# Redesigning a minibinder against a bacterial DUF1311 domain-containing protein

The binder covers a long, mostly helical surface on a bacterial DUF1311 domain-containing protein. Methionines, leucines and aromatic residues give this surface a hydrophobic character, while several glutamines offer hydrogen bonds.

Target sequence: MISRVIFGLAAGLLVFSNVNARAADDVGVPECDRFITSYETCVTTRAPAAQRPVLTQQIAQMRSQWKALAANPQTRAQLQQACTMQAEQMKQAMAPMGCTF

Starting minibinder, 78 residues: DEEEEKLEKKFEILQIRLQLFNEILREPAGLELSPREIRRLARRFTEKFRRIAKERGLGEEFAEKSKNFIQQLLAALA

Predicted starting complex, target first:
């Protein structure tokens, strides 16, 4: 009834906010968000179909955990440094799969 | 066939590396870590990750490369 029409209109609202998309799922730490976006793209385009559900679930768990760390100023700084270190290693690990970082 | 298996292995390696990364992020948060505790944790994670790599057939090279990353990450979070 009314709620189904509202959900359809919500999709239209995403079109209006496509500039600097600050999705609700963003961690809020640029290095971490860049990594998650690159890895998620790599999974959806290159991962074997049998592995995609497990890898997608891992990404969702990572977002949840990293958002919690980002909300605390002390752990946010640690997370930013950790994501920076991770990016260098993952760039090298993703290249052989045909993925860019 | 063989190429698909190689790709599956590469994604399995990434999955396990990220599992390790996320486990390490949980450990030192809110803890004061001495150099001795960092070394102890690094040994524990390295051994755990080596066992996982062996169980999954990922090889010793993968475990060896992860050892240095584990030590660097724990030191950065301390």
């Amino acid at each position: 009834m009314i709620s189904r029409v509202i959900f359809g209109l919500a999709a239209g609202l995403l079109v209006f906010s496509n500039v600097n998309a600050r999705a609700a799922d963003d961690v809020g730490v640029p290095e971490c968000d860049r990594f998650i976006t690159s890895y998620e793209t790599c999974v959806t385009t290159r991962a074997p179909a049998a592995q995609r559900p497990v890898l997608t679930q891992q990404i969702a768990q990572m977002r949840s955990q990293w958002k919690a760390l980002a909300a605390n100023p002390q752990t946010r700084a640690q997370l930013q440094q950790a994501c920076t270190m991770q990016a260098e290693q993952m760039k090298q690990a993703m290249a052989p799969m045909g993925c860019t970082f | 066939d063989e190429e698909e298996e190689k790709l599956e292995k590469k994604f399995e390696i990434l999955q396990i590396r990220l599992q390790l990364f996320n486990e390490i992020l949980r450990e030192p948060a809110g803890l004061e870590l001495s150099p001795r505790e960092i070394r102890r944790l690094a040994r524990r994670f390295t051994e755990k990750f080596r066992r996982i790599a062996k169980e999954r057939g990922l090889g010793e090279e993968f475990a060896e490369k992860s050892k240095n990353f584990i030590q660097q990450l724990l030191a950065a979070l301390a």

All structures and binding outcomes here are computed by a structure prediction model, with nothing measured in an assay.

The binder's first helix makes most of the starting interface. Its Phe11 sits in a pocket around target Cys42, Val43, Pro48 and Leu55, its Leu14 and Leu18 meet target Tyr39 and Met90, and its Phe21 and Leu25 lie against target Trp66. The third helix covers the target from Gln78 to Gln89. Each step makes replacements in the reference, meaning the best design so far, and is compared with it.

## Step 1: F11W + F21N

F11W + F21N leaves computed binding about the same, so the starting design remains the reference. Trp11 keeps the phenylalanine's contacts and adds target Tyr39 and Met94. Asn21 gives up packing against target Trp66 and Ala82 but hydrogen-bonds to Gln86 and Gln89. A gain at one site may offset a loss at the other.

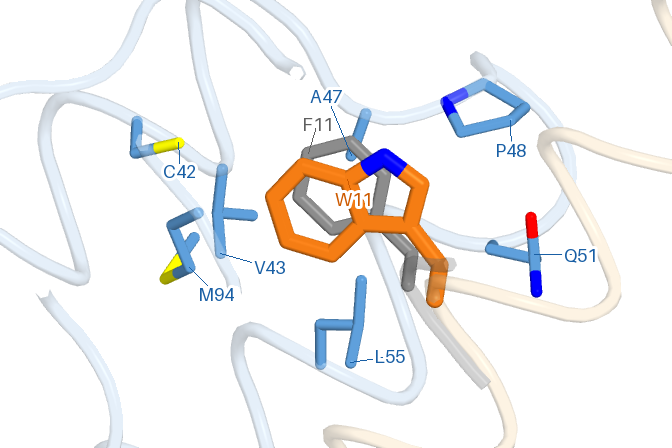
F11W, with the old side chain in gray, the new one in orange and target residues, including Cys42, Leu55 and Met94, in blue. Only one of the repeated predictions is pictured each time, with dashes for its possible hydrogen bonds; only those that persist from model to model count as bonds in the text.

## Step 2: R17G + R26E

The predicted effect of R17G + R26E is neutral, and neither is kept. Gly17 loses the arginine's hydrogen bond to target Gln89, and Glu26 only grazes target Gln65, where Arg26 rests in the reference. Neither arginine appears to contribute much.

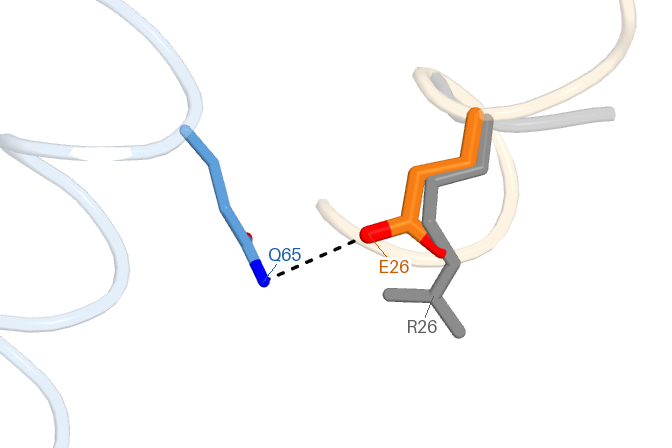
R26E beside target Gln65.

## Step 3: F11Y + Q19L

With F11Y + Q19L, the design is predicted to bind worse. Tyr11 gains target Met94 but loses Val43, while binder residue 19 hardly reaches target Gln58 in either form. A hydroxyl may be costly to bury in this largely nonpolar pocket, though Q19L could share the responsibility.

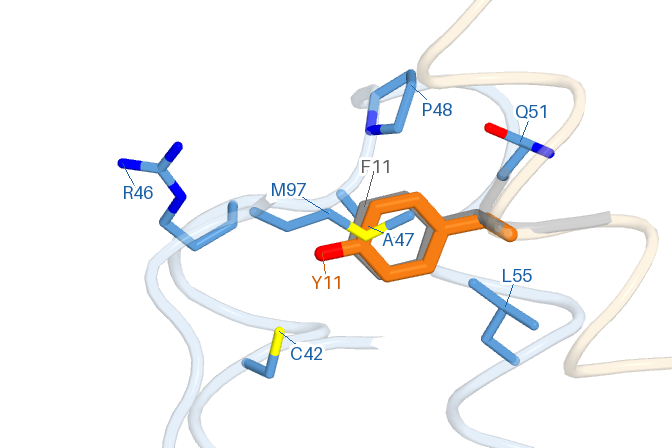
F11Y among target Cys42, Arg46, Pro48, Leu55 and Met97.

## Step 4: E12H + F21L

Computed binding goes down with E12H + F21L. Binder position 12 stays at the fringe of target Gln51. Leu21 holds target Trp66 and Gln86 but loses Ala82, and the binder's Leu25 comes away from Trp66. Leucine plausibly fills this space less well than a broad, flat ring.

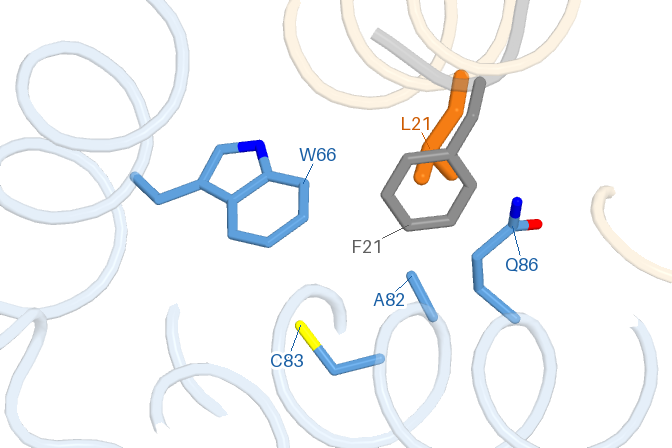
F21L next to target Trp66, Ala82, Cys83 and Gln86.

## Step 5: E8A + F11W + I16V + A29L

E8A + F11W + I16V + A29L is predicted to boost binding, and all four enter the reference. In the binder's loop, Ala29 scarcely reaches target Thr75, whereas Leu29 lies against Leu69, Thr75 and Gln78. The larger ring of Trp11 adds target Tyr39. Ala8 loses packing against target Gln51 but keeps the backbone hydrogen bond, and binder position 16 has no stable contact before or after. Extra hydrophobic burial at positions 11 and 29 is a likely explanation, although no replacement is isolated.

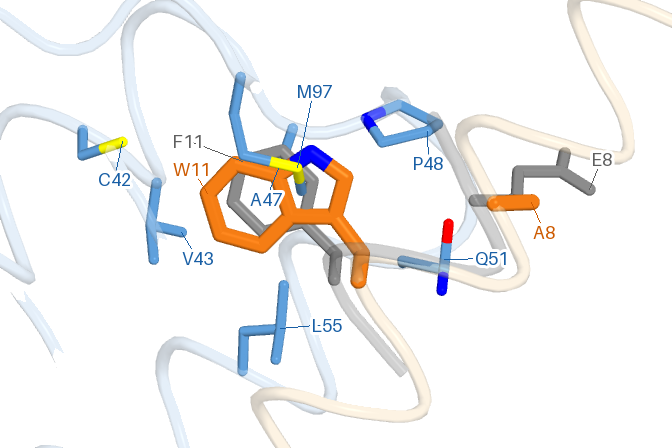
F11W and E8A with target Cys42, Val43, Pro48, Gln51 and Leu55.

## Step 6: L18F + Q19L + L29V + L77V

The predicted effect of L18F + Q19L + L29V + L77V is negative. Phe18 adds target Met90 to the leucine's contacts, and Leu19 stays peripheral. Both valines give something up: Val29 loses target Leu69, and Val77 loses the backbone hydrogen bond to target Gln78. Shorter reach at those sites, crowding by the new ring, or both could be responsible.

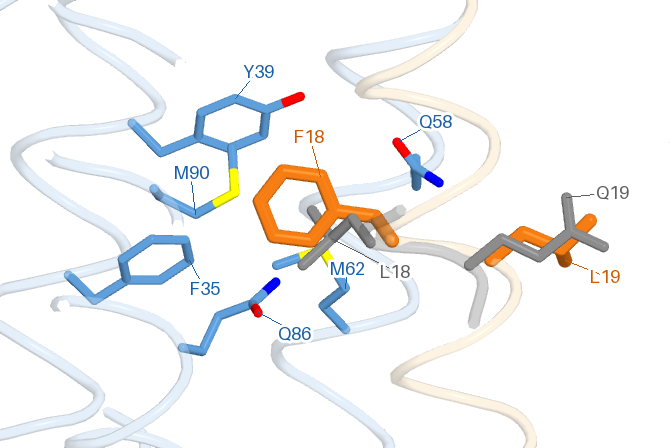
L18F and Q19L near target Phe35, Tyr39, Gln58, Met62 and Met90.

## Step 7: P28Y + G30Y + A76S + L77K

P28Y + G30Y + A76S + L77K is predicted to diminish binding. Tyr30 meets target Thr75 but lacks the glycine's backbone hydrogen bond to Gln78. Lys77 hydrogen-bonds to target Gln78 without the leucine's packing, and Ser76 loses target Met85. Binder position 28 stays off the interface. Together, the replacements seem to loosen the hold on this end of the site.

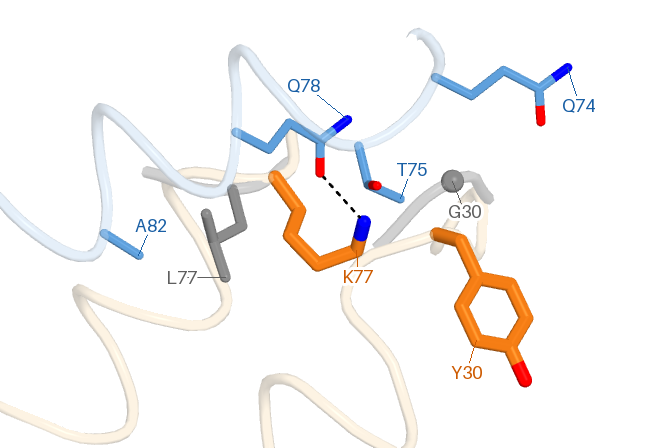
G30Y and L77K alongside target Gln74, Thr75, Gln78 and Ala82.

## Step 8: A8E + R26E

A8E + R26E makes little difference to predicted binding, so the reference stands. Restoring Glu8 adds packing against target Pro48 and Gln51 to the existing backbone hydrogen bond, while binder residue 26 only brushes target Gln65 either way. This suggests that E8A is not the main source of the gain in step 5.

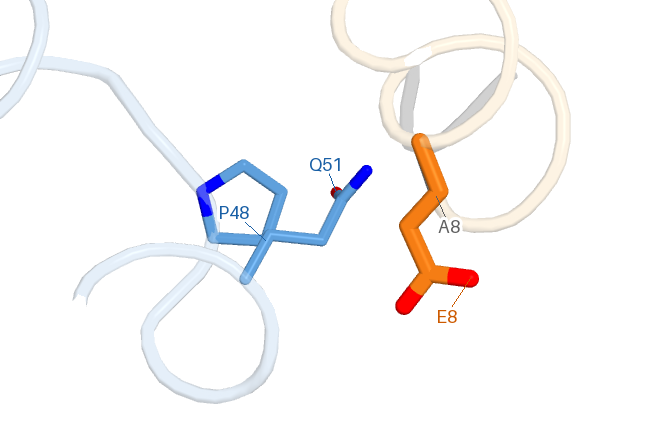
A8E beside target Pro48 and Gln51.

## Step 9: L14I + P28V

The design carrying L14I + P28V is predicted to bind more tightly and becomes the reference. Ile14 trades target Ala93 for Tyr39 while keeping Met90, Met94 and Met97. The binder's Trp11 also gains target Met94 and Cys99, and its Asn22 gains target Met62. Isoleucine branches closer to the backbone than leucine, which may suit this methionine-rich patch. Val28, like the proline, makes no lasting contact, but it could help by changing the end of the first helix.

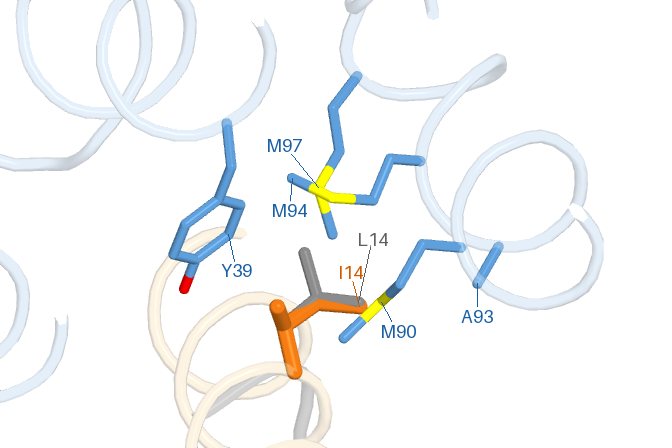
L14I among target Tyr39, Met90, Ala93, Met94 and Met97.

## Step 10: L18W + L29Y + Q72M + L77N

Computed binding goes down sharply with L18W + L29Y + Q72M + L77N. Trp18 adds target Trp66 and a hydrogen bond to Tyr39, Tyr29 exchanges target Thr75 for Ala82, and Met72 settles against target Met85. Asn77 hydrogen-bonds to target Gln78 but no longer packs there. These contacts alone do not explain so large a drop. One possibility is that tryptophan is too bulky for the center of the interface.

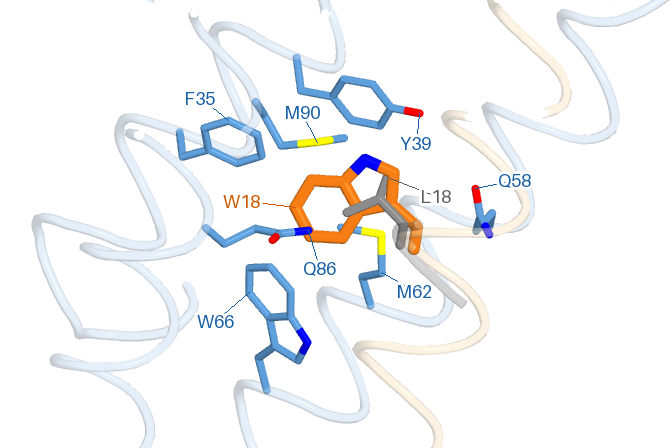
L18W surrounded by target Phe35, Tyr39, Met62, Trp66 and Met90.

## Step 11: A8L + I14F + Q15L + R17K

With A8L + I14F + Q15L + R17K, the design is predicted to bind more weakly. Leu8, Phe14 and Leu15 pick up target Pro48, Leu55 and Val54, respectively. However, the hydrogen bonds from binder positions 8, 15 and 17 to target Gln51, Gln58 and Gln89 all disappear, and the binder's Leu7, Trp11 and Leu18 lose some packing. The added nonpolar surface apparently fails to make up for this.

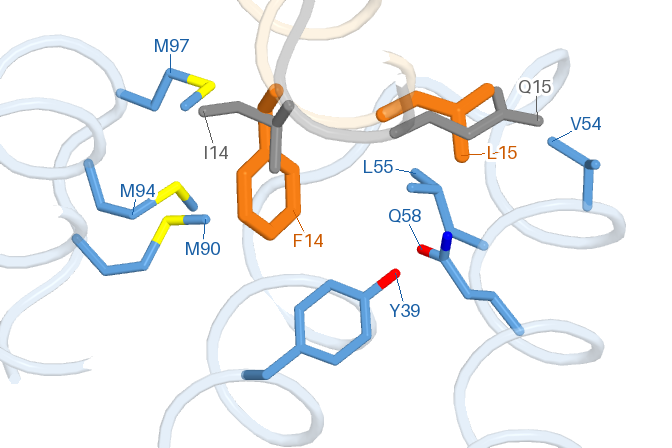
I14F and Q15L with target Tyr39, Val54, Leu55, Gln58 and Met94.

## Step 12: Q15Y + R26T

Q15Y + R26T has a negative predicted effect. Tyr15 keeps the glutamine's contacts and adds packing against target Val54 and Gln58, while Thr26 closes in on target Gln65. New hydrogen bonds also form nearby, though the binder's Trp11 loses target Cys99. The contacts offer no clear reason for the decline.

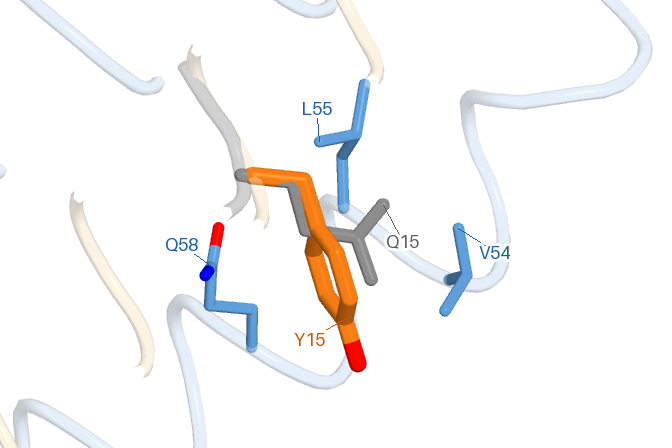
Q15Y next to target Val54, Leu55 and Gln58.

## Step 13: A8E + Q15A

Computed binding holds steady with A8E + Q15A, and the reference is unchanged. Glu8 again rests against target Pro48 and Gln51. Ala15 loses target Leu55 but retains the backbone hydrogen bond to Gln58. A backbone bond can survive a smaller side chain, which may be why alanine is tolerated, although the two replacements could also cancel out.

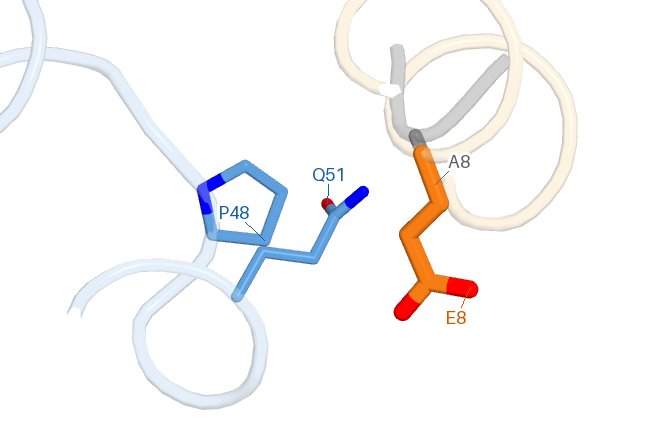
A8E with target Pro48 and Gln51.

## Step 14: L18F + F21M

L18F + F21M gives a design predicted to bind far worse. Phe18 loses target Gln58, and the binder's Asn22 loses target Met62. Met21 still meets target Trp66, Ala82 and Gln86, but with a flexible chain in place of a ring. Every aromatic tried at binder position 18 accompanies a decline, which points to limited room there, though losing the ring at position 21 may also count.

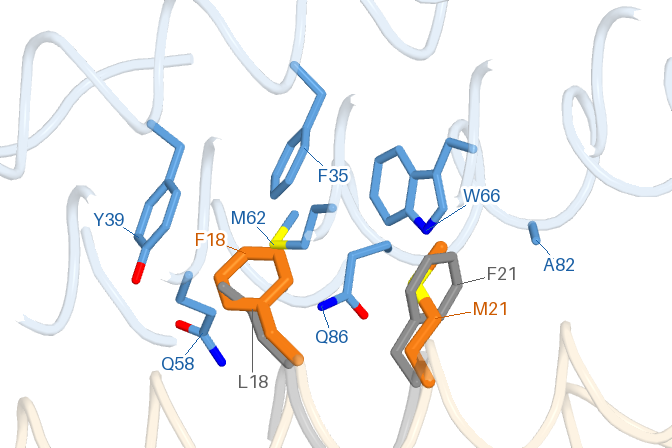
L18F and F21M among target Phe35, Tyr39, Met62, Trp66 and Gln86.

## Step 15: L7W + R17H

L7W + R17H is predicted to leave binding much as it is, and is not carried forward. Trp7 keeps target Pro48 and adds Met97, while His17 hydrogen-bonds to target Gln86 instead of Gln89. Both binder positions seem able to accept a different side chain without much consequence.

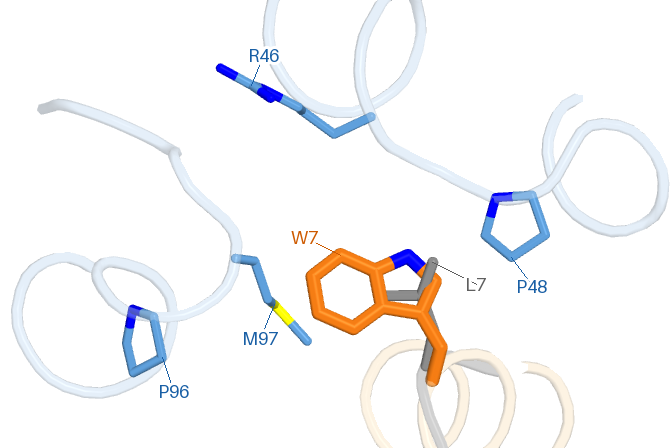
L7W near target Arg46, Pro48, Pro96 and Met97.

## Step 16: R17A + E60P

Predicted binding hardly moves with R17A + E60P, so the reference stays. Ala17 drops the hydrogen bond to target Gln89, and position 60, in the binder's third helix, has no stable target contact in either form. As in step 2, the arginine's bond looks dispensable, perhaps because water can satisfy the same groups.

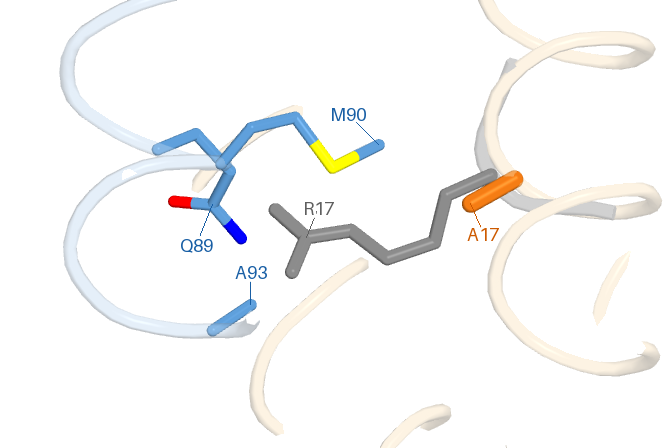
R17A beside target Gln89, Met90 and Ala93.

## Step 17: E12L + R17K + L18K + L77R

The predicted effect of E12L + R17K + L18K + L77R is strongly negative. Lys18 gains a hydrogen bond to target Gln86 but loses Tyr39 and Gln58. Arg77 loses packing against target Gln78, Lys17 loses the bond to target Gln89, and Leu12 remains marginal. Burying a charge among target Phe35, Met62 and Met90 is a likely cost, though it cannot be separated from the other replacements.

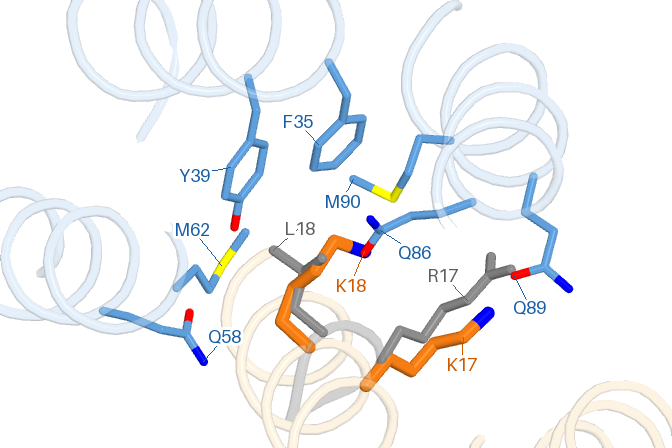
L18K and R17K with target Phe35, Tyr39, Met62, Gln86 and Gln89.

## Step 18: N22S + L25F + A76T + L77W

N22S + L25F + A76T + L77W is predicted to diminish binding greatly. Ser22 keeps the hydrogen bond to target Trp66 but loses Met62, and Thr76 stays peripheral. Phe25 leaves target Leu69 for Leu79, Ala82 and Gln86, and Trp77 also reaches target Ala82. Meanwhile, the binder's unchanged Phe21 loses both Trp66 and Ala82 on the target, suggesting that the new rings crowd it out of place.

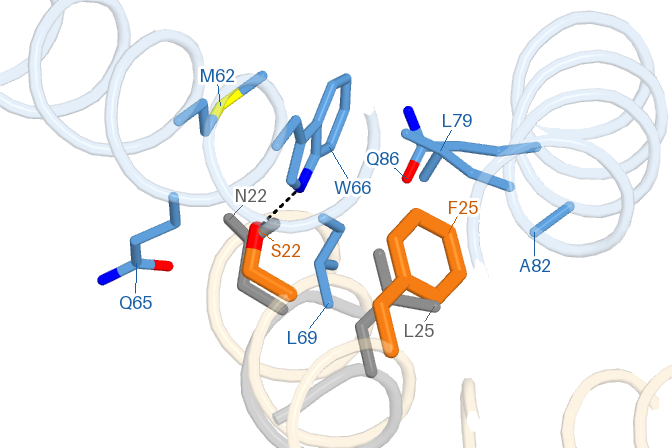
L25F and N22S among target Met62, Trp66, Leu69, Leu79 and Ala82.

## Step 19: K10F + L18I

Computed binding goes up with K10F + L18I, and both join the reference. Lys10 touches target Met97 alone, whereas Phe10 also covers Met94, and aromatic rings generally pair well with methionine. Ile18 keeps target Phe35, Tyr39, Gln58 and Met90 while letting go of Met62 and Gln86. Unlike the other replacements at position 18, it preserves both leucine's size and its nonpolar character. The gain may come from the new ring, a better central fit, or both.

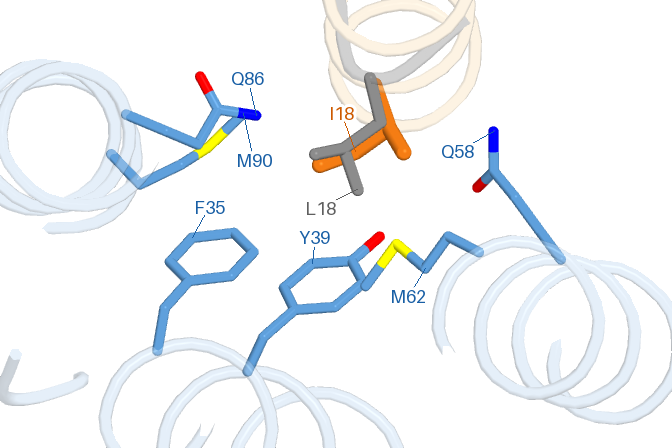
L18I with target Phe35, Tyr39, Gln58, Met62, Gln86 and Met90.

## The resulting design

The best design is the one from step 19, predicted to bind far better than the start, with a confidently modelled interface. It carries E8A + K10F + F11W + L14I + I16V + L18I + P28V + A29L.

Final sequence: DEEEEKLAKFWEIIQVRIQLFNEILREVLGLELSPREIRRLARRFTEKFRRIAKERGLGEEFAEKSKNFIQQLLAALA

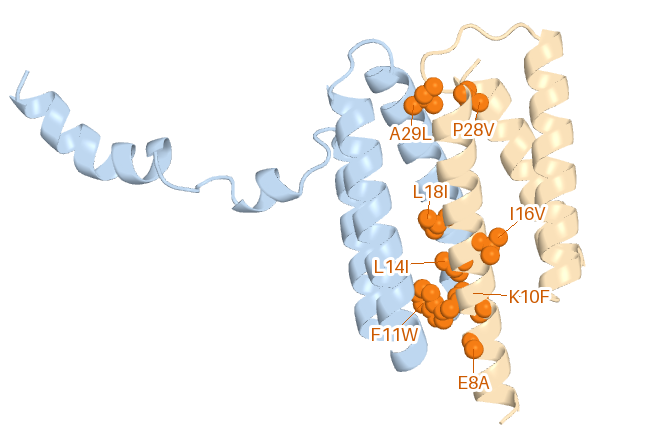
The whole final complex, with the target in pale blue, the binder in pale orange and side chains that differ from the start as orange spheres.

## What this target wants from a binder

The predictions favor a closely fitted hydrophobic stripe along the binder's first helix. Because replacements come in groups, each preference is an inference. Trp11 fills the pocket around target Cys42 and Leu55, with Phe10 and Ile14 covering the neighboring methionines. Position 18 appears to need a medium aliphatic side chain, isoleucine or leucine, against target Phe35 and Tyr39. The binder's Phe21, Asn22 and Leu25 surround target Trp66.

Beyond that helix, the predictions favor leucines at binder positions 29 and 77, beside target Gln78, and intact backbone hydrogen bonds to target Gln51, Gln58 and Gln78. Binder position 17 looks permissive, and position 8 accepts alanine or glutamate.

The computed outcomes argue against an aromatic or lysine at binder position 18, tyrosine at 11, leucine or methionine at 21, and added bulk around 25 and 77. Extra contacts alone are a poor guide, since several bulkier designs touch new parts of the target yet are predicted to bind more weakly.